Engineer: An arginine on one helix of our target, an alphaproteobacterial histidine kinase, meets both chains of the starting antibody Fv. Residues are numbered sequentially along each chain.

The target sequence is: MKLLTVKELQARIAEVEGAKASAALKAQHAEDEEKRALLERLTKPSGLSDDEVMEKASIIINRAVENGQMSVQVFRFPHSLCSDNGRAINQAEAGWEATLTGIPREIYDFWKRQLQPRGYHIRYETINYPGGMPGDVGIILSWG

The starting antibody is: VH: EVQLVESGGGLVQPGGSLRLSCAASGFIFGNSETHWVRQAPGKGLEWVASIYHLTDATYYADSVKGRFTISADTSKNTAYLQMNSLRAEDTAVYYCARLDFFTLIMYWGQGTLVTVSS VL: DIQMTQSPSSLSASVGDRVTITCRASQSIGNSVAWYQQKPGKAPKLLIYSASKLQSGVPSRFSGSRSGTDFTLTISSLQPEDFATYYCQQYGSSPLTFGQGTKVEIK

A model of the two together, with the target as the first chain:
């Protein structure tokens, strides 16, 4: 049985803490990279035709109807995709539509072209509040 | 770049329980639907359960209702299948499959084997 | 539930043959049909989605088509790696349902 000196124990603790810090930094970097890639996908055009978007919408709506629902959340996105960081949506202010960018904008424009004439309603609303601050925005379609 | 990894399969006695996991990467988790699909030895594909991640709405095959529960943890980008009261006829390879509503592509994992035997 | 009636259950073919597999949906599902290839011990591999759209990385000899509730997978010139079991699957209505499968064997 070998008892280490206090200095030797302190050196071992520093090594353990250094290894933990290095692992935490690698995990943080991987998480940050995935978040950035997600935002890049949401800022670019989808490249989908109206027929392709209609197929997506029909699948989601049909599943909700099969469950007896009159509405369904069809999308979720970070508030950073709004030009005002989601303020107008969160405050329910007139003109919130103009703050939409990226895929959230594409969805709104598709609704206006194809779903609104068919009687569907759309709303955008803040759906969580991390740290007490407005978080992600949900897109909800309703019928009836 | 899209990957699904199942885990949690194994050998279990009738009446026992197992929990399967399906970890996903390269997805927008909330804009998708996860399915569990099983294949008994020498048989075709049979749908088991589904979860729509935006609303947590769940759906089950009649053969598993009341015994299996599908769930998800969006913070971990992972879906689960809790299997209780297992029977010999539940023996199968269990695949998780994920419909990405962004691309309309269904992605599949490699499967995890569940064997229910005395 | 929507039944997907797939035919034939098996077929024998030679390399270079044109192979046609069909599925009939019991109800209208639009274009919400996928076709899969499965080899023994492997997960299903997506070939076609939305009835006719070719998945990235799938050879152009595979094609899909729709006529009403009838869906067709065609392999224009069969290759040695195409001997497998093929499934159709609808995703337009809950629950998801699969055809019974078509085993394509070497003649």
């Amino acid at each position: 049985m070998k008892l280490l000196t206090v200095k030797e124990l302190q050196a071992r603790i520093a090594e353990v803490e250094g290894a933990k810090a290095s692992a935490a930094l690698k995990a943080q970097h991987a998480e940050d990279e995935e978040k950035r890639a997600l935002l890049e996908r949401l800022t670019k055009p989808s490249g989908l035709s109206d027929d392709e978007v209609m197929e997506k919408a029909s699948i989601i709506i049909n599943r909700a109807v099969e469950n007896g629902q009159m509405s369904v959340q069809v999308f979720r996105f970070p508030h950073s995709l709004c030009s005002d960081n989601g303020r107008a949506i969160n405050q329910a202010e007139a003109g919130w539509e103009a703050t939409l960018t990226g895929i959230p904008r594409e969805i709104y424009d598709f609704w206006k072209r194809q779903l609104q004439p068919r009687g569907y309603h759309i709303r955008y609303e803040t759906i969580n509040y991390p740290g007490g601050m407005p978080g992600d925005v949900g897109i909800i379609l309703s019928w009836g | 770049e899209v990957q699904l990894v199942e885990s949690g399969g194994g050998l279990v006695q009738p009446g026992g329980s197992l929990r399967l996991s399906c970890a996903a990467s390269g997805f927008i988790f909330g804009n998708s639907e996860t399915h569990w699909v099983r294949q008994a030895p020498g048989k075709g594909l049979e749908w088991v359960a589904s979860i729509y991640h935006l609303t947590d709405a769940t759906y089950y095959a009649d053969s598993v209702k009341g015994r299996f529960t599908i769930s998800a943890d969006t913070s971990k980008n992972t879906a689960y299948l809790q299997m209780n009261s297992l029977r010999a006829e539940d023996t199968a390879v269990y695949y998780c499959a994920r419909l990405d509503f962004f691309t309309l592509i269904m992605y599949w994992g490699q499967g995890t084997l569940v064997t229910v035997s005395s | 539930d929507i039944q997907m009636t797939q035919s034939p259950s098996s077929l024998s073919a030679s390399v270079g043959d044109r192979v046609t597999i069909t599925c009939r949906a019991s109800q209208s599902i639009g274009n919400s049909v996928a076709w899969y290839q499965q080899k023994p011990g492997k997960a299903p591999k997506l070939l076609i989605y939305s009835a006719s759209k070719l998945q990235s990385g799938v050879p152009s000899r595979f094609s899909g088509s729709r006529s009403g509730t009838d869906f067709t997978l065609t392999i224009s010139s069969l290759q040695p790696e195409d001997f497998a079991t093929y499934y159709c699957q609808q995703y337009g209505s809950s629950p998801l349902t699969f055809g019974q499968g078509t085993k394509v064997e070497i003649k």

How does it sit?

Analyst: Every structure and outcome here comes from prediction, and no binding has been measured. I mark antibody residues HC or LC, for heavy or light chain; unmarked residues are the target's. That arginine, Arg63, shares a helix with Glu55, Ile59 and Glu66. The LC lies along it, while the HC also reaches the strand around Gln73 and Phe75.

Engineer: What about HC glutamate 33 to threonine, LC serine 32 to glycine and LC serine 93 to arginine?

Analyst: HC Glu33 forms a salt bridge with Arg63, LC Ser32 grazes Glu55 and Ile59, and LC Ser93 hydrogen-bonds to Glu66. The result is a large predicted loss. No reliable pose emerges, so removing the salt bridge is only one suspect.

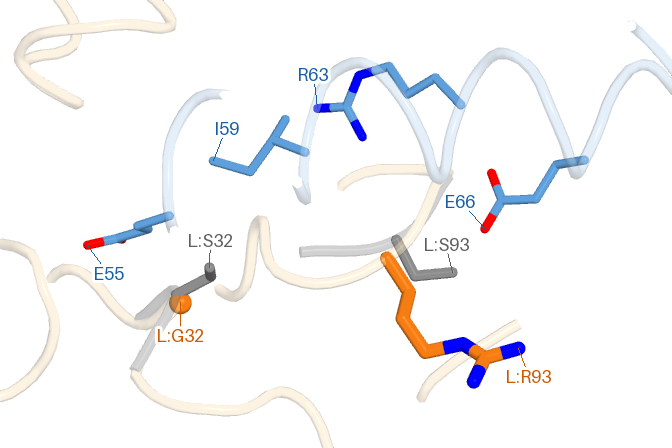
LC serine 93 to arginine and serine 32 to glycine, overlaid on the parent's pose near Glu55, Arg63 and Glu66, with old side chains gray, new ones orange and target residues blue. The close-ups each come from a single predicted structure, whose polar contacts are dashed; the text counts only contacts that most of the models share.

Engineer: And HC threonine 55 to leucine, HC leucine 104 to valine and LC asparagine 31 to aspartate?

Analyst: HC Thr55 brushes Val72 and Gln73, HC Leu104 rests against Glu55 and Lys56, and LC Asn31 skims Glu55. This mutant is predicted to impair binding. Its pose is uncertain, though an aspartate near Glu55 could be repelled.

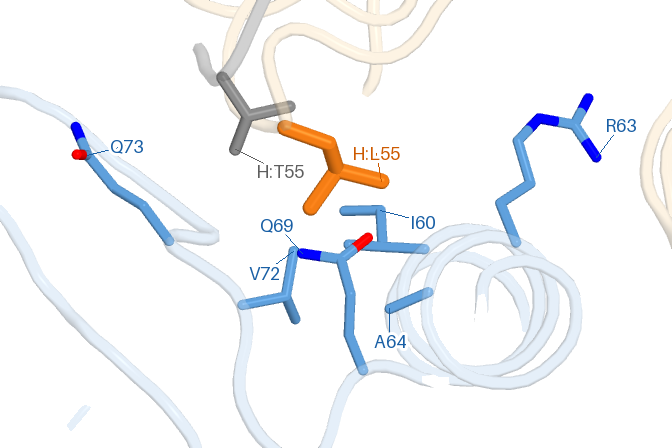
HC threonine 55 to leucine, overlaid on the parent's pose near Val72 and Gln73.

Engineer: Take HC threonine 55 to glutamine with HC phenylalanine 101 to leucine.

Analyst: HC Thr55 has just those faint contacts; HC Phe101 lies against Ile59 and Ile60, its backbone bonded to Lys56. The pair brings a large predicted gain and becomes the parent. In a shifted pose, HC Gln55 meets Val72 and hydrogen-bonds to Gln73's backbone, HC Leu101 leans on Lys56, and HC Glu33 switches from Arg63 to Lys56. Glutamine's longer polar reach may suit the strand, but neither mutation is isolated.

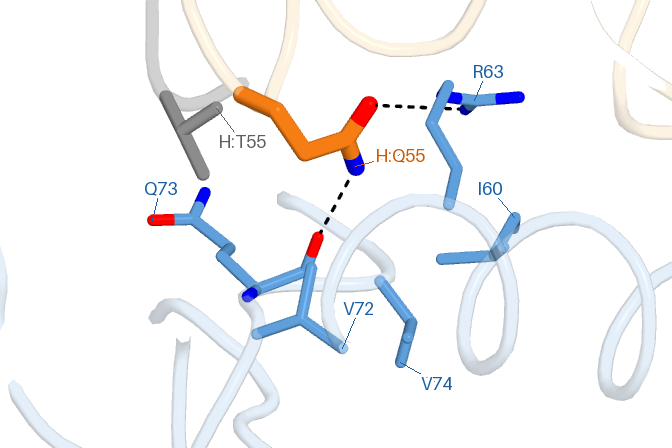
HC threonine 55 to glutamine, beside Val72 and Gln73.

Engineer: How does HC leucine 54 to proline fare?

Analyst: The leucine covers Val74 and Phe75. Replacing it is predicted to impair binding greatly. Proline touches Gln73 instead, the pose moves, and HC Gln55 loses its backbone partner. In this parent, the rigid ring probably sacrifices hydrophobic contact without enough compensation.

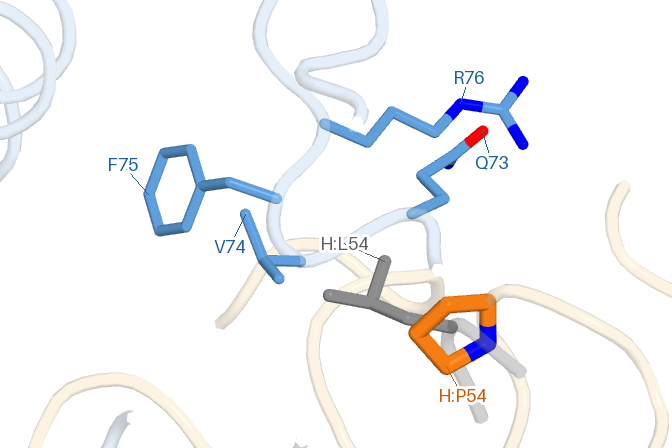
HC leucine 54 to proline, near Gln73, Val74 and Phe75.

Engineer: What of HC asparagine 31 to isoleucine plus LC serine 32 to asparagine?

Analyst: HC Asn31 contacts Phe75 and bonds to Arg76's backbone; LC Ser32 now hydrogen-bonds to Glu55 through both side chain and backbone. Together they give a predicted loss. The pose shifts, HC Ile31 finds no steady partner, and LC Asn32 meets Ile59. Either set of missing hydrogen bonds could matter.

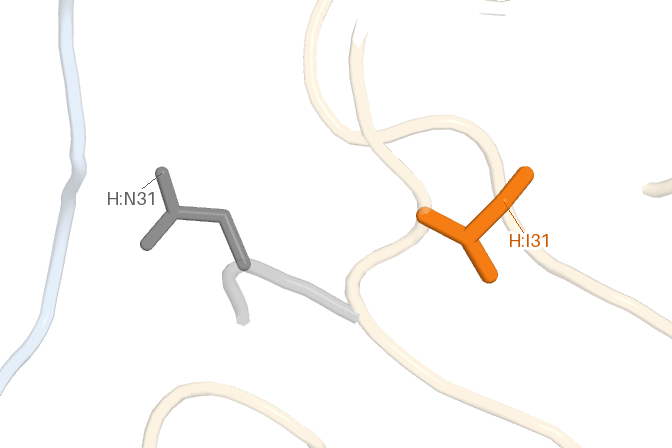
HC asparagine 31 to isoleucine, with the parent overlaid on the new pose and no target residue close enough to draw.

Engineer: Consider HC threonine 103 to valine, LC asparagine 31 to glycine and LC serine 32 to phenylalanine.

Analyst: HC Thr103 grazes Arg41 and Leu48, LC Asn31 brushes Glu55, and LC Ser32 bonds to it. The predicted loss is large. The valine still only grazes Arg41, the glycine makes no lasting contact, and the phenylalanine lies against Glu52, Glu55 and Ile59. A nonpolar ring is probably a poor substitute for a hydroxyl beside these acids.

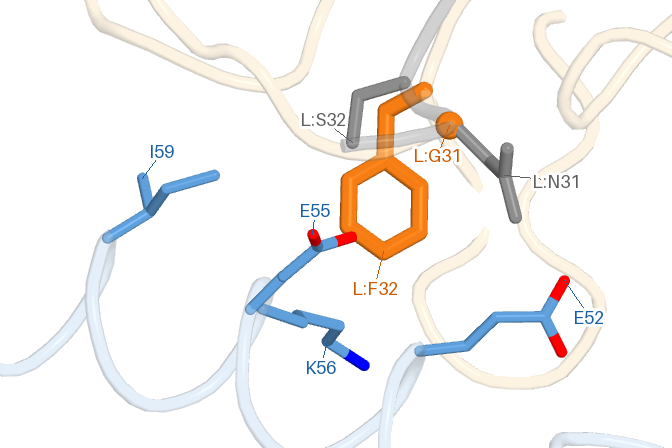
LC serine 32 to phenylalanine and asparagine 31 to glycine near Glu52, Glu55 and Ile59, with the parent overlaid on the new pose.

Engineer: And HC tyrosine 52 to alanine with HC tyrosine 59 to asparagine?

Analyst: Both rings press on Arg63, and HC Tyr59 hydrogen-bonds to Asn67. The mutant is predicted to impair binding severely. Both replacements largely lose contact, although HC Glu33 returns to Arg63. Aromatic rings pack well against arginine, which may explain the cost.

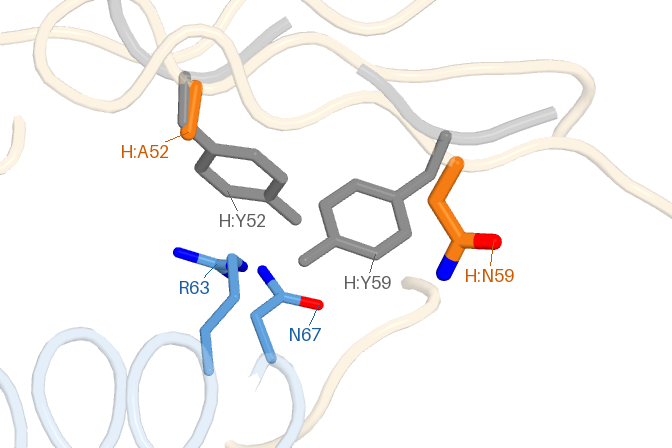
HC tyrosine 59 to asparagine and tyrosine 52 to alanine, near Arg63 and Asn67.

Engineer: What does LC serine 32 to asparagine do alone?

Analyst: Again it replaces a hydrogen-bond partner of Glu55, and again there is a predicted loss. The asparagine settles against Ile59, while LC Asn31 picks up Glu55. Serine's short reach seems to fit this acid better.

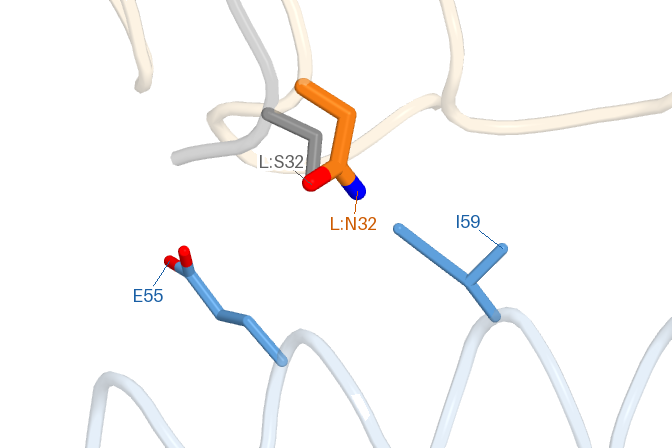
LC serine 32 to asparagine, beside Glu55 and Ile59.

Engineer: How about HC alanine 57 to leucine?

Analyst: The alanine has no steady target contact. Leucine is predicted to improve binding and is carried forward. It reaches Arg63 and Asn67, probably covering unused surface while leaving other contacts intact.

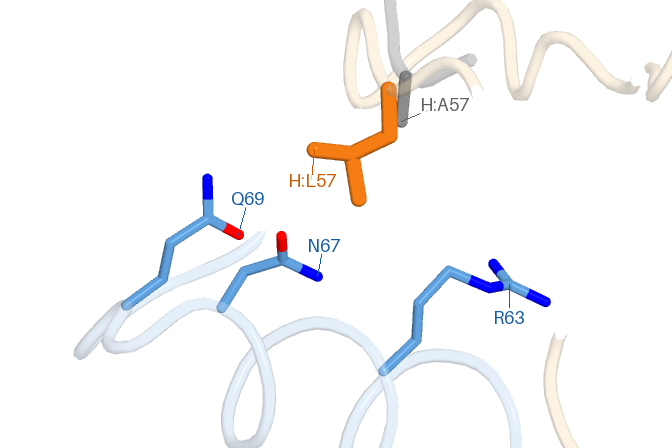
HC alanine 57 to leucine, near Arg63, Asn67 and Gln69.

Engineer: Suppose we combine HC leucine 54 to proline, HC threonine 58 to lysine and LC glycine 92 to leucine.

Analyst: HC Leu54 contacts Gln73, Val74 and Phe75, HC Thr58 has no regular partner, and LC Gly92 skims Ile59. A predicted gain makes this the parent. The pose shifts: LC Leu92 nestles against Ser58 and Ile59, its backbone bonding to Asn62 and Arg63, and HC Lys58's backbone bonds to Asn67. HC Pro54 keeps only Gln73, while HC Asn31 gains bonds to the strand's backbone. Proline alone gave a predicted loss earlier, so its companions or the changed parent may compensate.

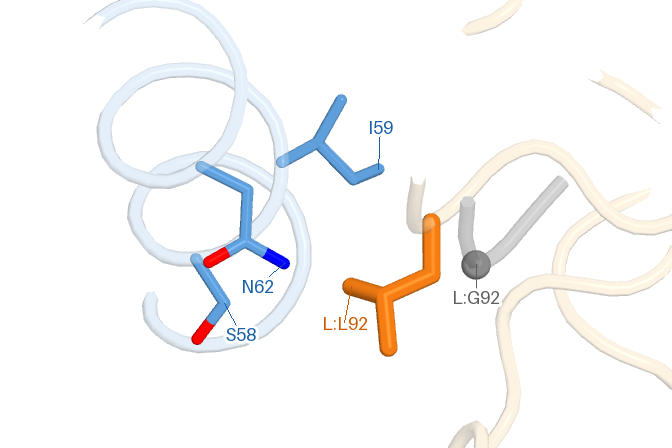
LC glycine 92 to leucine, beside Ser58, Ile59 and Asn62.

Engineer: What follows from HC asparagine 31 to leucine, HC leucine 57 to alanine and LC lysine 53 to arginine?

Analyst: HC Asn31 bonds to Gln73 and Val74 and touches Phe75, HC Leu57 now lies on Asn67 and Gln69, and LC Lys53 pairs with Glu52. A large loss is predicted. The arginine keeps the salt bridge, but the alanine hardly reaches Asn67, and HC Leu31 trades hydrogen bonds for packing against Ile60, Val74 and Phe75. HC Gln55 also loses its strand bonds, suggesting that extra hydrophobic contact cannot replace that network.

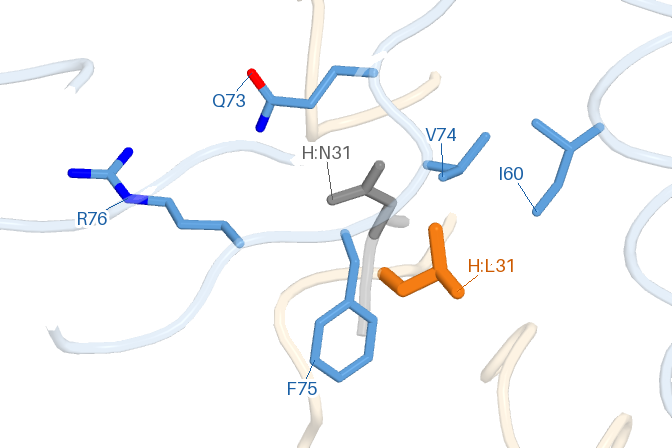
HC asparagine 31 to leucine, near Ile60, Gln73, Val74 and Phe75.

Engineer: And HC leucine 101 to glutamate, LC serine 50 to aspartate and LC leucine 96 to serine?

Analyst: HC Leu101 now sits against Ile60, LC Ser50 hydrogen-bonds to Glu55, and LC Leu96 grazes Arg63. These mutations are predicted to impair binding sharply. HC Glu101 swaps its packing for a bond from its backbone to Lys56, LC Ser96 loses touch, and LC Asp50 puts negative charge beside Glu55. Repulsion and lost packing probably both contribute.

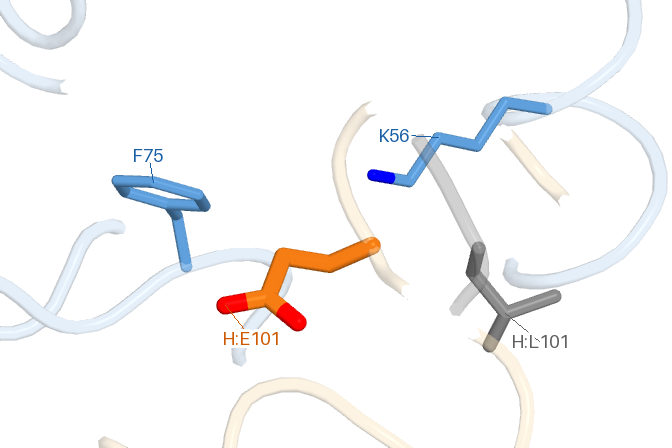
HC leucine 101 to glutamate near Lys56 and Phe75, with the parent overlaid on the new pose.

Engineer: What about LC serine 50 to arginine, LC tyrosine 91 to arginine and LC leucine 96 to methionine?

Analyst: LC Ser50 and LC Tyr91 both bond to Glu55, and the tyrosine covers Ile59, its backbone bonded to Arg63. LC Leu96 only brushes Arg63. Overall, it is a predicted loss. LC Arg50 forms a salt bridge with Glu55 and LC Met96 meets Arg63, but LC Arg91 retains only the backbone bond. Losing the tyrosine may outweigh the new contacts.

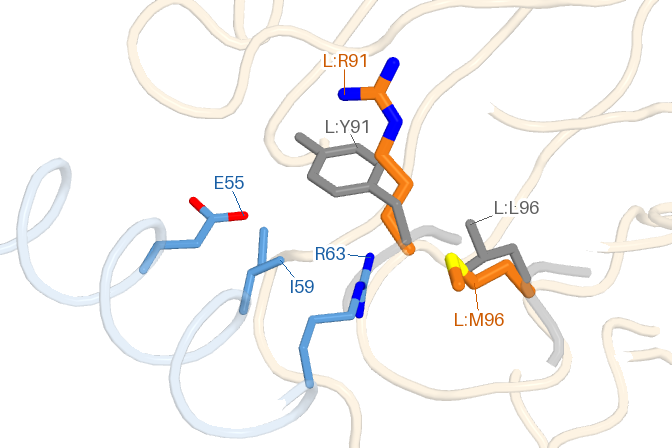
LC tyrosine 91 to arginine and leucine 96 to methionine, near Glu55, Ile59 and Arg63.

Engineer: How does HC tyrosine 52 to alanine do by itself?

Analyst: In this parent, the tyrosine rests on Val72 and bonds to Gln73's backbone. Removing it is predicted to impair binding. Alanine reaches neither, and HC Asn31 loses its Val74 bond, so the ring may also steady its neighbors.

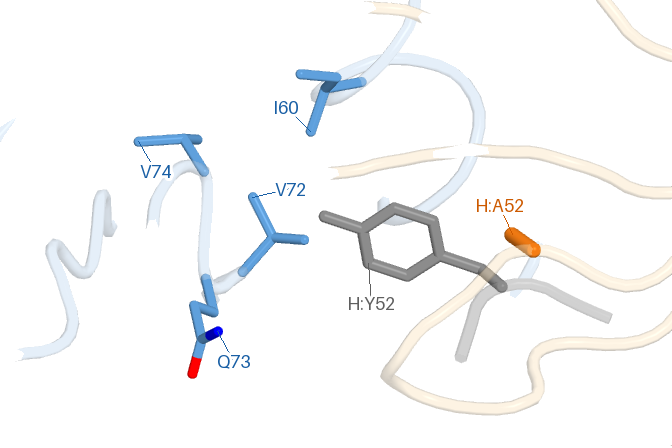
HC tyrosine 52 to alanine, near Ile60, Val72 and Gln73.

Engineer: And HC tyrosine 52 to proline with HC leucine 57 to phenylalanine?

Analyst: The tyrosine holds Val72 and Gln73, the leucine Asn67 and Gln69. Here the predictions show a large loss. Phenylalanine keeps the leucine's partners, but proline makes no stable contact. The missing tyrosine is the likelier cause, perhaps worsened by proline's rigidity.

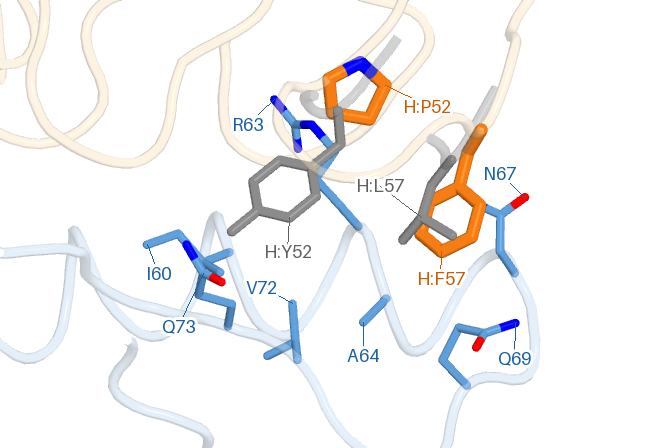
HC leucine 57 to phenylalanine and tyrosine 52 to proline, near Asn67, Gln69, Val72 and Gln73.

Engineer: Take HC threonine 103 to aspartate with LC asparagine 31 to tyrosine.

Analyst: They lightly touch Arg41 and Glu55, respectively. The outcome is a predicted loss. Both contacts stay faint, with no salt bridge to Arg41. Some HC contacts elsewhere disappear, but the local changes don't explain why.

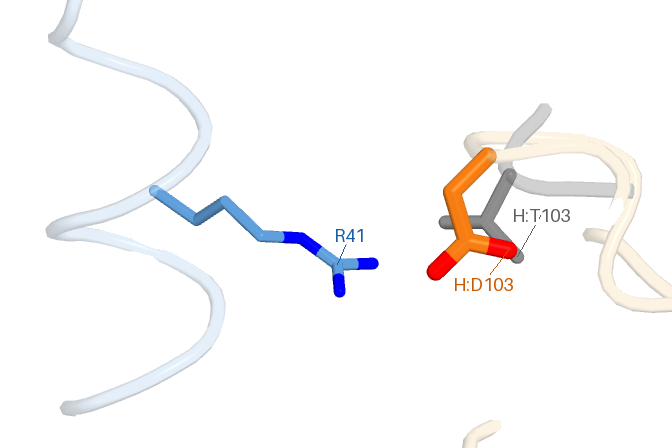
HC threonine 103 to aspartate, beside Arg41.

Engineer: What about HC phenylalanine 102 to asparagine?

Analyst: Its ring meets Phe75 and its backbone bonds to Lys56. This mutation is predicted to impair binding. The backbone bond survives but the Phe75 contact goes, suggesting that a small polar group cannot replace ring-to-ring packing.

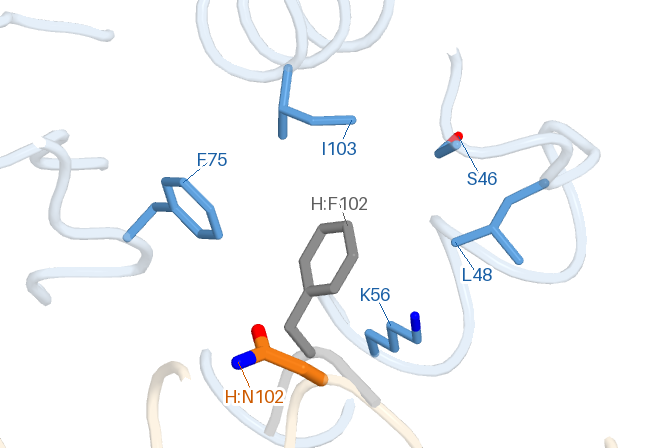
HC phenylalanine 102 to asparagine, near Lys56, Phe75 and Ile103.

Engineer: Which design comes out best?

Analyst: The one carrying HC Pro54, Gln55, Leu57, Lys58 and Leu101, with LC Leu92. It has a confidently modelled interface and a large predicted gain over the start.

Its sequence is: VH: EVQLVESGGGLVQPGGSLRLSCAASGFIFGNSETHWVRQAPGKGLEWVASIYHPQDLKYYADSVKGRFTISADTSKNTAYLQMNSLRAEDTAVYYCARLDLFTLIMYWGQGTLVTVSS VL: DIQMTQSPSSLSASVGDRVTITCRASQSIGNSVAWYQQKPGKAPKLLIYSASKLQSGVPSRFSGSRSGTDFTLTISSLQPEDFATYYCQQYLSSPLTFGQGTKVEIK

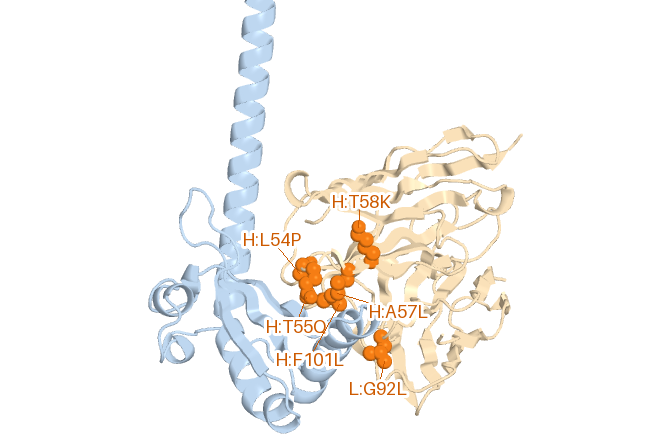
The final complex, with the target pale blue, the antibody pale orange and side chains that differ from the start as orange spheres.

Engineer: So what does this target want?

Analyst: The predictions favor hydrogen-bond donors around Glu55, from LC Ser32, Ser50 and Tyr91, and opposite charges for Glu52 and Arg63, from LC Lys53 and HC Glu33. Along the strand from Ser71 to Val74, they favor side chains that bond to the backbone: HC Asn31, Tyr52 and Gln55. Hydrophobic packing completes the interface, with LC Leu92 on Ile59, HC Leu101 on Ile60, HC Phe102 on Phe75, and HC Leu57 and Tyr59 around Asn67.

They disfavor acids near Glu55, larger residues at LC position 32, nonpolar replacements for HC Asn31, and removing the interface's tyrosines or HC Phe102. Support is firmest for LC Ser32, HC Tyr52, HC Leu57 and HC Phe102, whose effects are isolated. HC Pro54 is a caution: it gives a predicted loss alone, yet belongs to the best combination.